The target was a putative pterin-4-alpha-carbinolamine dehydratase from Planctomycetaceae.

Target sequence: MTLQTSSQLGLKHCTACDGNMEPFSRAQAREQIESLAGWELADDGRSIEKRWVMLDFVAAVGFLNQVGQLAEQQGHHPDFHLERYRHVRIVLSTHAVGGLSENDFIMAAKIDQLPVIVKV

Starting binder: GLRFLKVFLRQLKNEDNPQRIVNYAELLIWYMFFYAEEDSELYEIVKALKNNEEYKELLKELEKGSGDDKETAIKFKDLLIEYAEELIEELEEQ

This is the structural model for those sequences.
Amino acid sequence: MTLQTSSQLGLKHCTACDGNMEPFSRAQAREQIESLAGWELADDGRSIEKRWVMLDFVAAVGFLNQVGQLAEQQGHHPDFHLERYRHVRIVLSTHAVGGLSENDFIMAAKIDQLPVIVKV
Amino acid sequence: GLRFLKVFLRQLKNEDNPQRIVNYAELLIWYMFFYAEEDSELYEIVKALKNNEEYKELLKELEKGSGDDKETAIKFKDLLIEYAEELIEELEEQ
Repeated sequence: MTLQTSSQLGLKHCTACDGNMEPFSRAQAREQIESLAGWELADDGRSIEKRWVMLDFVAAVGFLNQVGQLAEQQGHHPDFHLERYRHVRIVLSTHAVGGLSENDFIMAAKIDQLPVIVKV
Repeated sequence: GLRFLKVFLRQLKNEDNPQRIVNYAELLIWYMFFYAEEDSELYEIVKALKNNEEYKELLKELEKGSGDDKETAIKFKDLLIEYAEELIEELEEQ
């Protein structure tokens, strides 16, 4: 497996996963997320997540709206968490393979291209 | 509100990547239609941006292109900055 940059991943399009796909190993996932600033691998190696503290509620909802549009375009949907009105956490995983697929890393790279309106 | 737009503008001015700049445009339009009352001056400014022929043409070019069309991205960013500044000016008058 070849390590991909955020730029390379961001240019790809998510594809449907089938039962023949193997999930990323913990070691492979740990290596891949090094190119994805701020994303963290779960202890079980089956998901990745990132957190943001937005400027305010509307900034958080705006960001999540853009993630939602991206998810629909790509056919791959993260878990959204908005708590304390402006704390956002996004979790990516691929249920079909019981862990992480390339789609999760593609989505992470694309999400990182979205504007994030935070306090300066 | 005003704080959102000021932070938005500062961040946009520092953005060079065409896809990221397009993403800023989408956020601006969404934010202002979410925030502005129908038929308000703010609403009319955002509506003018969305209906601007240069905006539409440049957006189509950026959505088709690679990340290499710097001239188009600069023109598009400058147009967004112009509208964001107008929105800020309107809010400061209120």

All structures described here were computed, and every effect on binding is a prediction rather than a measurement.

## Trp30 to Val

The binder bearing Trp30 to Val was predicted to stick to the target far worse than the starting design, the first incumbent. From the binder's second helix, the indole had lain against target Val58, Val61, Gly62 and Asn65, whereas valine only grazed the last two. A glycine leaves a hollow in a helix surface, and valine was probably too short to cover this one.

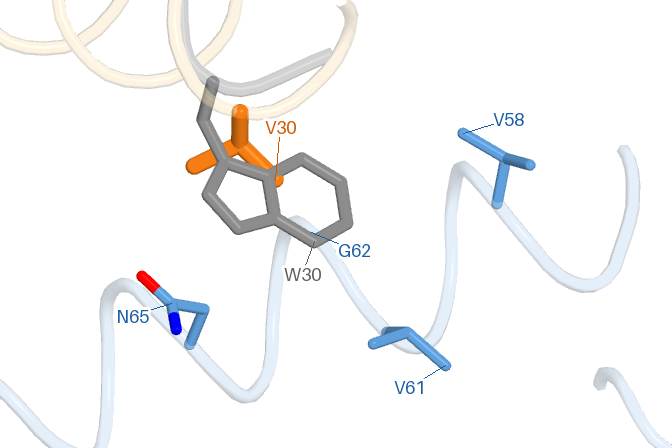
Trp30 to Val, with the old side chain in gray, the new one in orange, and target Val58, Val61, Gly62 and Asn65 in blue. Here and below, any dashes link polar atoms that lie close in one sampled model; the text goes by what most predictions agree on, which may be fewer bonds.

## Arg3 to Gly

With Arg3 to Gly, in the first helix, predicted binding stayed put. Arginine had rested on target Leu55 but also carried its positive charge close to target Lys119. Glycine gave up most of the contact along with the charge, so loss and relief may have cancelled.

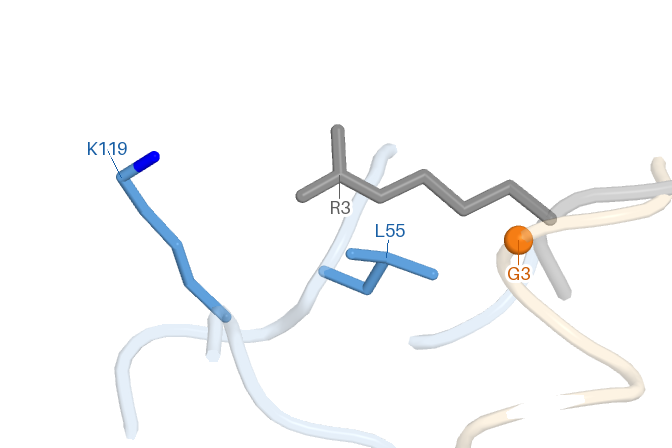
Arg3 to Gly, with target Leu55 and Lys119.

## Phe34 to Leu

The net result of Phe34 to Leu was essentially unaffected binding in the model. The ring, on the second helix, had leaned on target Val58, which leucine scarcely reached. That contact apparently contributed little.

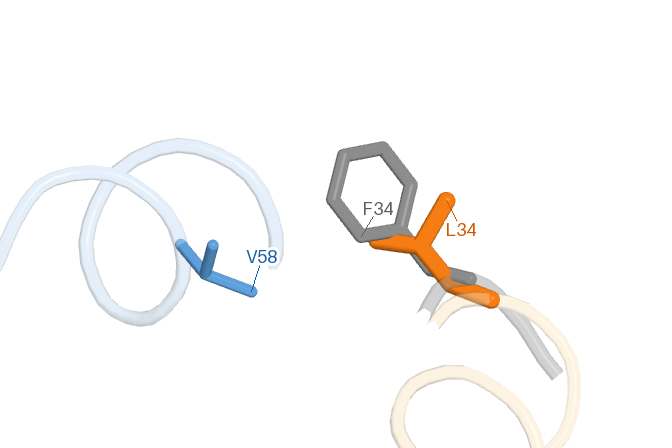
Phe34 to Leu, with target Val58.

## Arg20 to Asp and Asn23 to Asp

After Arg20 to Asp and Asn23 to Asp, both in the second helix, the binder was predicted to hold on far more loosely than the incumbent. Arg20 had hydrogen-bonded to target Gln113. Asn23 had bonded to that residue's backbone, touched target Leu114 and Pro115, and bonded through its own backbone to target Gln66.

The variant could not be placed reliably on the target. Aspartate side chains normally cannot donate hydrogen bonds, which may have undone this network, but the effects of the two edits could not be separated.

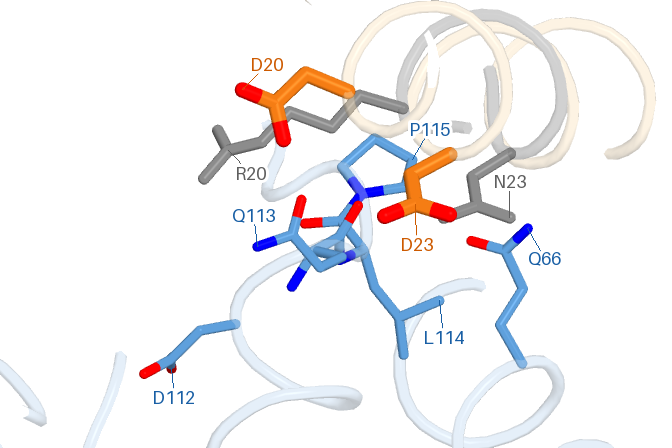
Arg20 to Asp and Asn23 to Asp, laid onto the earlier design's pose, with target Gln66, Asp112, Gln113, Leu114 and Pro115.

## Trp30 to Phe

The variant carrying Trp30 to Phe was predicted to stick better, and it became the incumbent. Phenylalanine kept the contacts with target Val61, Gly62 and Asn65, though not Val58. Nearby, binder Glu26 came to rest on target Gln66, and binder Tyr31 gained packing and a hydrogen bond with target Asp56. Taken with the valine result, this suggested that the site needed a broad, flat side chain, and that the smaller ring let its neighbours settle closer.

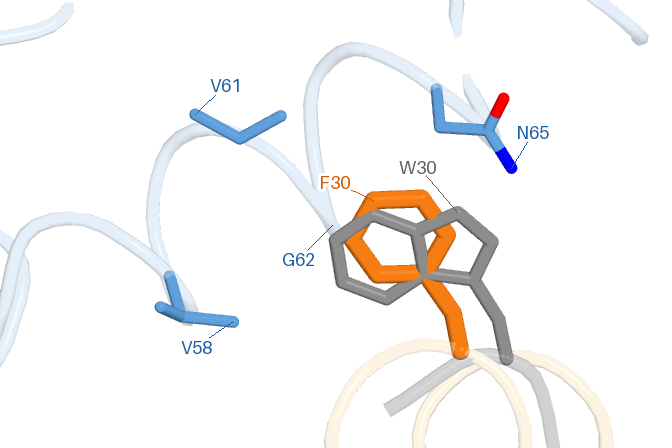
Trp30 to Phe, with target Val58, Val61, Gly62 and Asn65.

## Tyr24 to Asn

With Tyr24 to Asn, in the second helix, computed binding went down sharply. Tyrosine had lain against target Pro115, and without it no dependable arrangement of the complex emerged. Aromatic faces pair well with proline rings, and a small amide probably could not supply that surface.

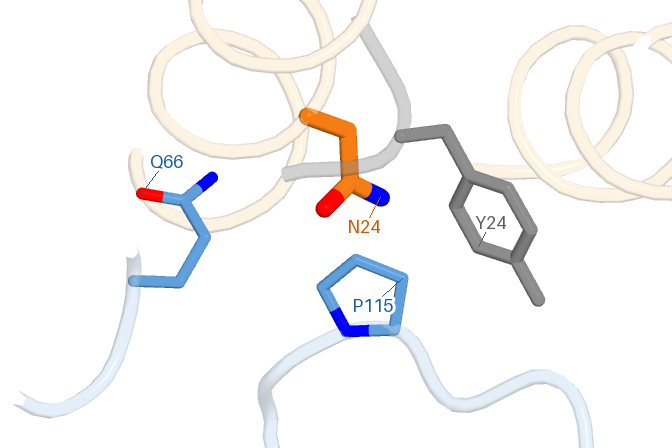
Tyr24 to Asn, with target Gln66 and Pro115.

## Lys60 to Arg

Lys60 to Arg left predicted binding about the same. This fourth-helix position kept its positive charge, and neither side chain made lasting contact with the target.

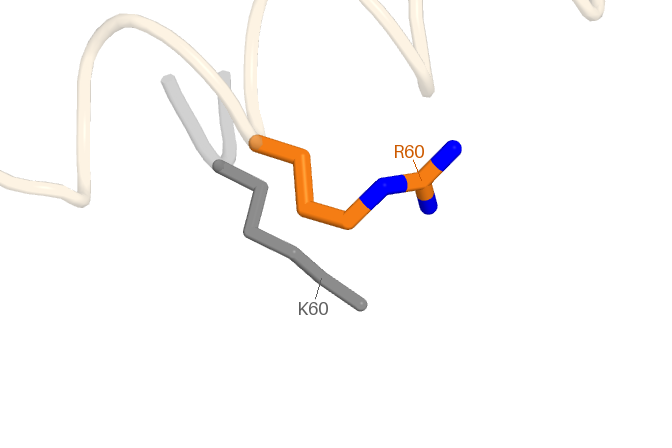
Lys60 to Arg, with no target residue near enough to draw.

## Leu42 to Val

After Leu42 to Val, the binder was expected to hold on about as tightly as the incumbent. Neither residue engaged the target steadily from this site in the third helix. Binder Phe4 lost its contact with target Ala59, at no evident cost.

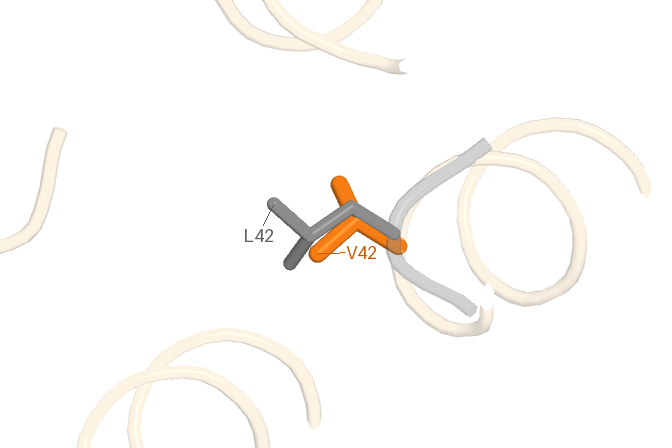
Leu42 to Val, with no target residue close enough to show.

## Val7 to Ala and Tyr35 to Leu

The binder bearing Val7 to Ala and Tyr35 to Leu was predicted to stick far worse than the incumbent. Val7, in the first helix, had pressed against target Ile117, while alanine merely brushed it and target Leu55. Position 35, in the second helix, had no stable target contact before or after. Binder Glu26 also lost its packing on target Gln66 and its hydrogen bond to Gln69. Reduced nonpolar contact at position 7 was a plausible cause, but neither edit was tried alone.

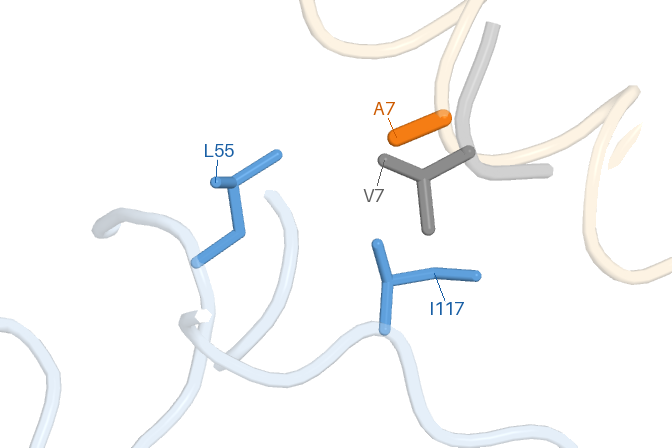
Val7 to Ala, with target Leu55 and Ile117.

## Phe4 to Glu

With Phe4 to Glu, in the first helix, predicted binding fell steeply. The ring had covered target Ala59 and Ile117, but glutamate lay against target Asp56, another negative residue. Binder Tyr31 lost its hold on that aspartate and binder Glu26 came off target Gln66, although binder Val7 gained contact with target Leu55. Charge repulsion probably compounded the loss of hydrophobic packing.

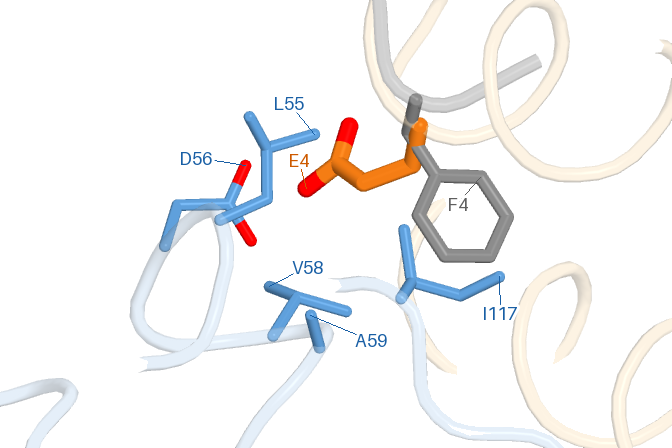
Phe4 to Glu, with target Leu55, Asp56, Val58, Ala59 and Ile117.

## Glu26 to Leu

The upshot of Glu26 to Leu was much poorer computed binding. From the second helix, glutamate had rested on target Gln66 and hydrogen-bonded to target Gln69. The variant's position on the target was uncertain, but leucine's side chain cannot accept a hydrogen bond and presumably suited these amides poorly.

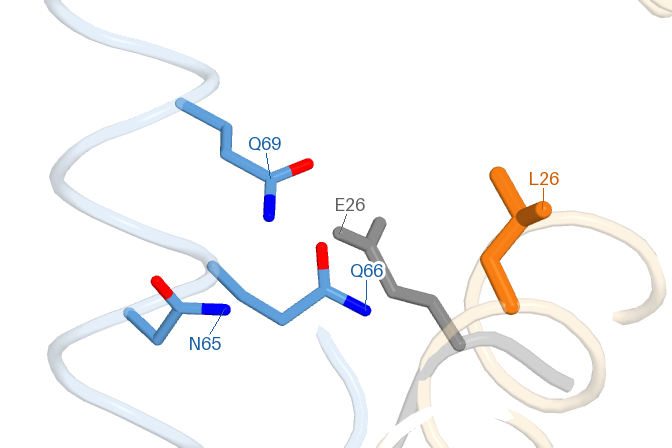
Glu26 to Leu, with target Asn65, Gln66 and Gln69.

## Lys64 to Glu and Thr72 to Asp

After Lys64 to Glu and Thr72 to Asp, the modelled binder held on about as tightly as the incumbent. The edits made the fourth and fifth helices more negative, at sites with no persistent target contact in either design.

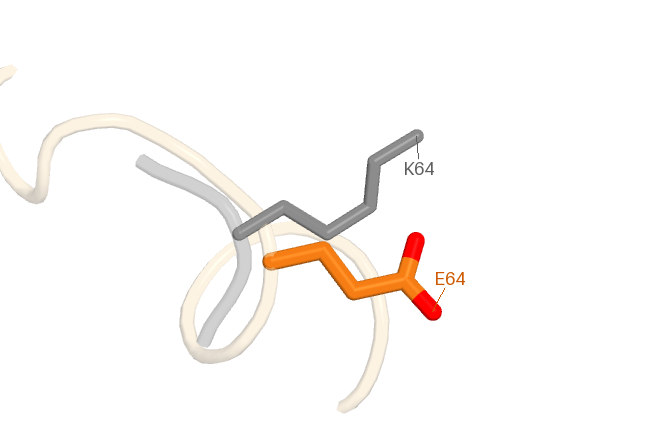
Lys64 to Glu, with no target residue within drawing range.

## Val7 to Ile and Glu63 to Lys

The variant combining Val7 to Ile and Glu63 to Lys was predicted to stick better, and both edits passed into the new incumbent. Isoleucine retained target Ile117 and also reached Leu55, while binder position 63, in the fourth helix, remained without a steady partner. Elsewhere, binder Phe8 eased off target Ile117, and binder Asn23 lost its contacts with target Leu114 and the Gln113 backbone. Bridging the two aliphatic target residues was the likelier source of the gain, though a contribution from the charge reversal could not be excluded.

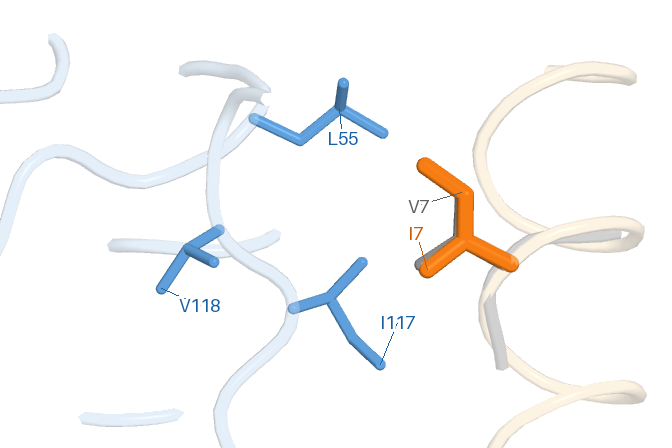
Val7 to Ile, with target Leu55, Ile117 and Val118.

## Phe8 to Ala

With Phe8 to Ala, predicted binding went down. Both side chains only skimmed target Ile117, so the contacts did not explain the loss. The ring may have helped position the binder's first helix.

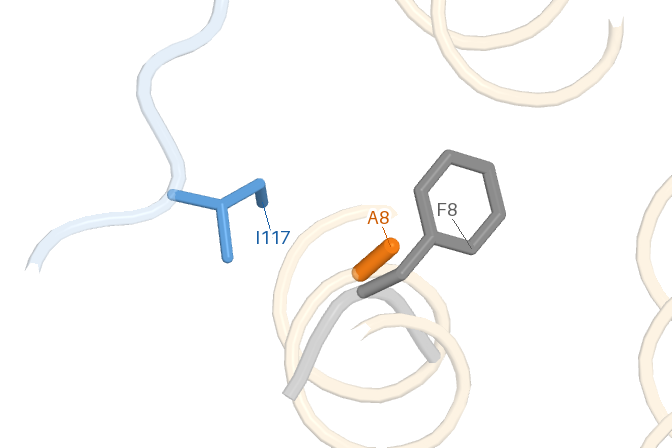
Phe8 to Ala, with target Ile117.

## Leu27 to Thr

On balance, Leu27 to Thr left computed binding unaffected. Leucine, in the second helix, had touched target Gly62 and Pro115; threonine kept the proline contact and hydrogen-bonded to target Gln66. Binder Arg20 and Asn23 gained bonds to the target backbone at Asp112 and Gln113, respectively. Binder Phe8 regained target Ile117, while Phe4 left target Ala59. The new interactions seemed to offset the lost packing, and the incumbent stayed.

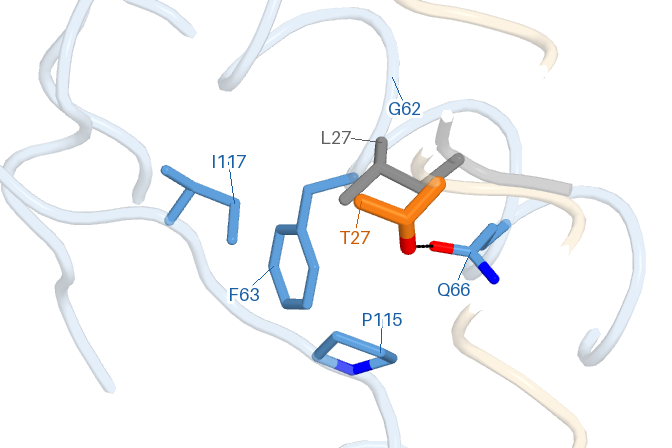
Leu27 to Thr, with target Gly62, Phe63, Gln66, Pro115 and Ile117.

## Arg20 to Thr

After Arg20 to Thr, the binder was predicted to grip about as tightly as the incumbent. Arginine by then made only glancing contact with target Gln113, whereas threonine hydrogen-bonded to its backbone. Binder Phe30 picked up target Val58, and binder Phe4 lost target Ala59. The added bond brought no net benefit, perhaps because it only replaced one to water.

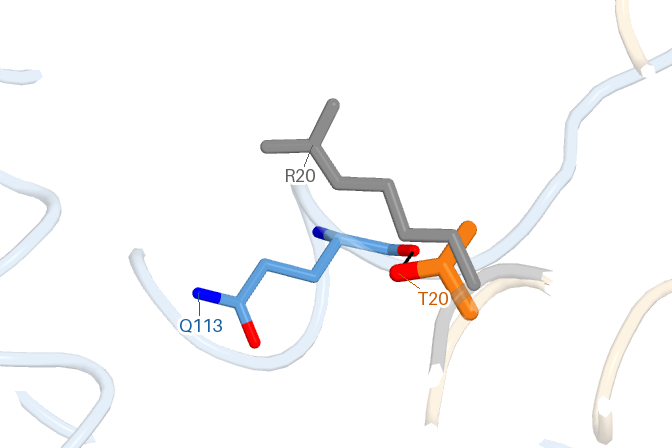
Arg20 to Thr, with target Gln113.

## Phe34 to Met

The binder bearing Phe34 to Met was expected to stick about as well as the incumbent. The ring had contacted target Phe57 and Val58, and methionine kept only Val58. As with leucine earlier, a nonaromatic hydrophobic side chain seemed sufficient.

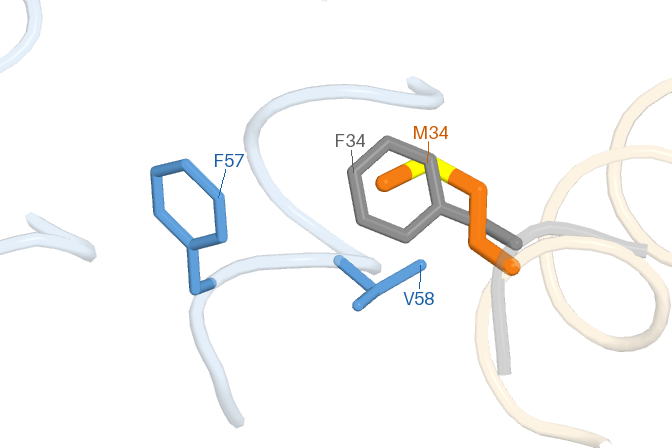
Phe34 to Met, with target Phe57 and Val58.

## Tyr35 to Lys

With Tyr35 to Lys, predicted binding went up, and the variant became the incumbent. Tyrosine had found no regular partner on the target, but lysine lay against target Val58. Its methylene chain probably supplied useful nonpolar contact. Its charge may also have suited nearby target Asp56, although no salt bridge appeared in this variant.

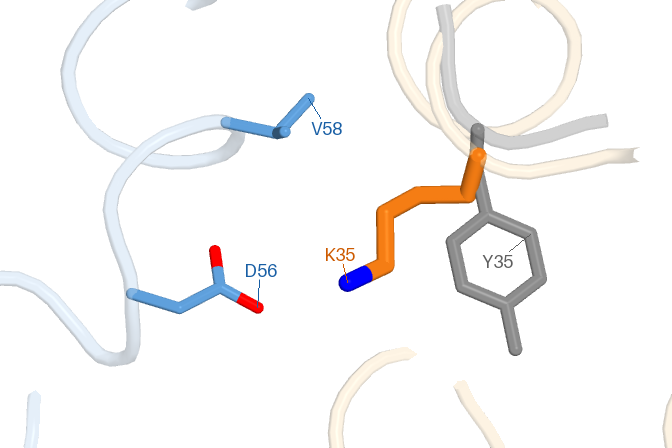
Tyr35 to Lys, with target Asp56 and Val58.

## Phe34 to Met beside Lys35

The result of Phe34 to Met, now next to Lys35, was little change in predicted binding. Methionine preserved the contact with target Val58, and binder Lys35 formed a salt bridge with target Asp56. Surface ion pairs often barely repay the cost of shedding water, which may have been the case here. The edit was not retained.

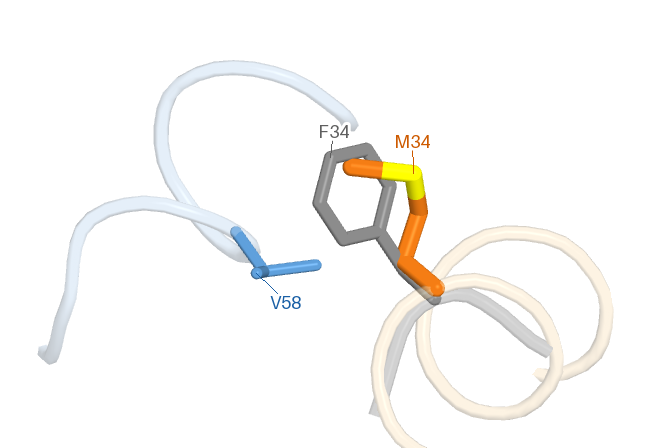
Phe34 to Met, with target Val58.

## What the predictions favored

The best design carried Val7 to Ile, Trp30 to Phe, Tyr35 to Lys and Glu63 to Lys. It was predicted to bind far better than the starting design, through a confidently modelled interface.

Final sequence: GLRFLKIFLRQLKNEDNPQRIVNYAELLIFYMFFKAEEDSELYEIVKALKNNEEYKELLKELKKGSGDDKETAIKFKDLLIEYAEELIEELEEQ

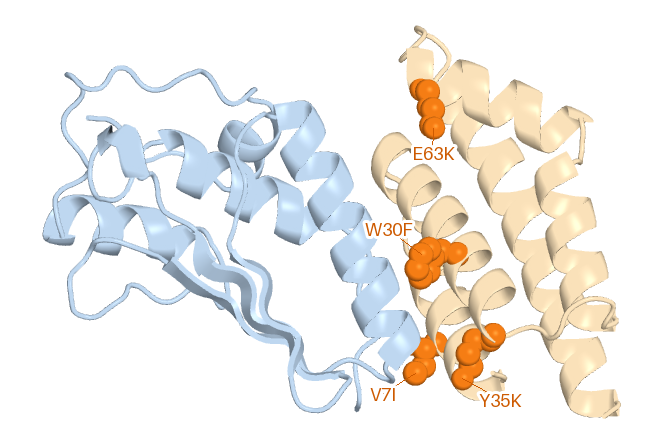
The final complex, with the target in pale blue, the binder in pale orange, and side chains that differ from the start as orange spheres.

The binder's first two helices carried the interface. On the first, the predictions favored substantial hydrophobic side chains against target Leu55 and Ile117: phenylalanine at position 4 and probably isoleucine at 7, a position edited only alongside others. Binder Phe8 was preferred to alanine despite its marginal contact. Binder Gln11 hydrogen-bonded to the backbone of target Val116 but was never varied.

On the second helix, they favored Phe30 over target Gly62, Tyr24 against target Pro115, and Lys35 beside target Val58. Binder Glu26 was strongly preferred to leucine, although its contacts did not persist in the final model. Binder Asn23 and Tyr31 made hydrogen bonds to target Gln66 and Asp56, respectively, but their individual worth was untested. Binder positions 3, 20, 27 and 34 tolerated the single edits tried, as did the remote positions 42 and 60.

The predictions argued against shrinking the binder's rings at 8, 24 or 30 to small side chains, making position 26 hydrophobic, or combining Ala7 with Leu35. They also disfavored acids at 20 and 23 together, and an acid at position 4, where it faced target Asp56.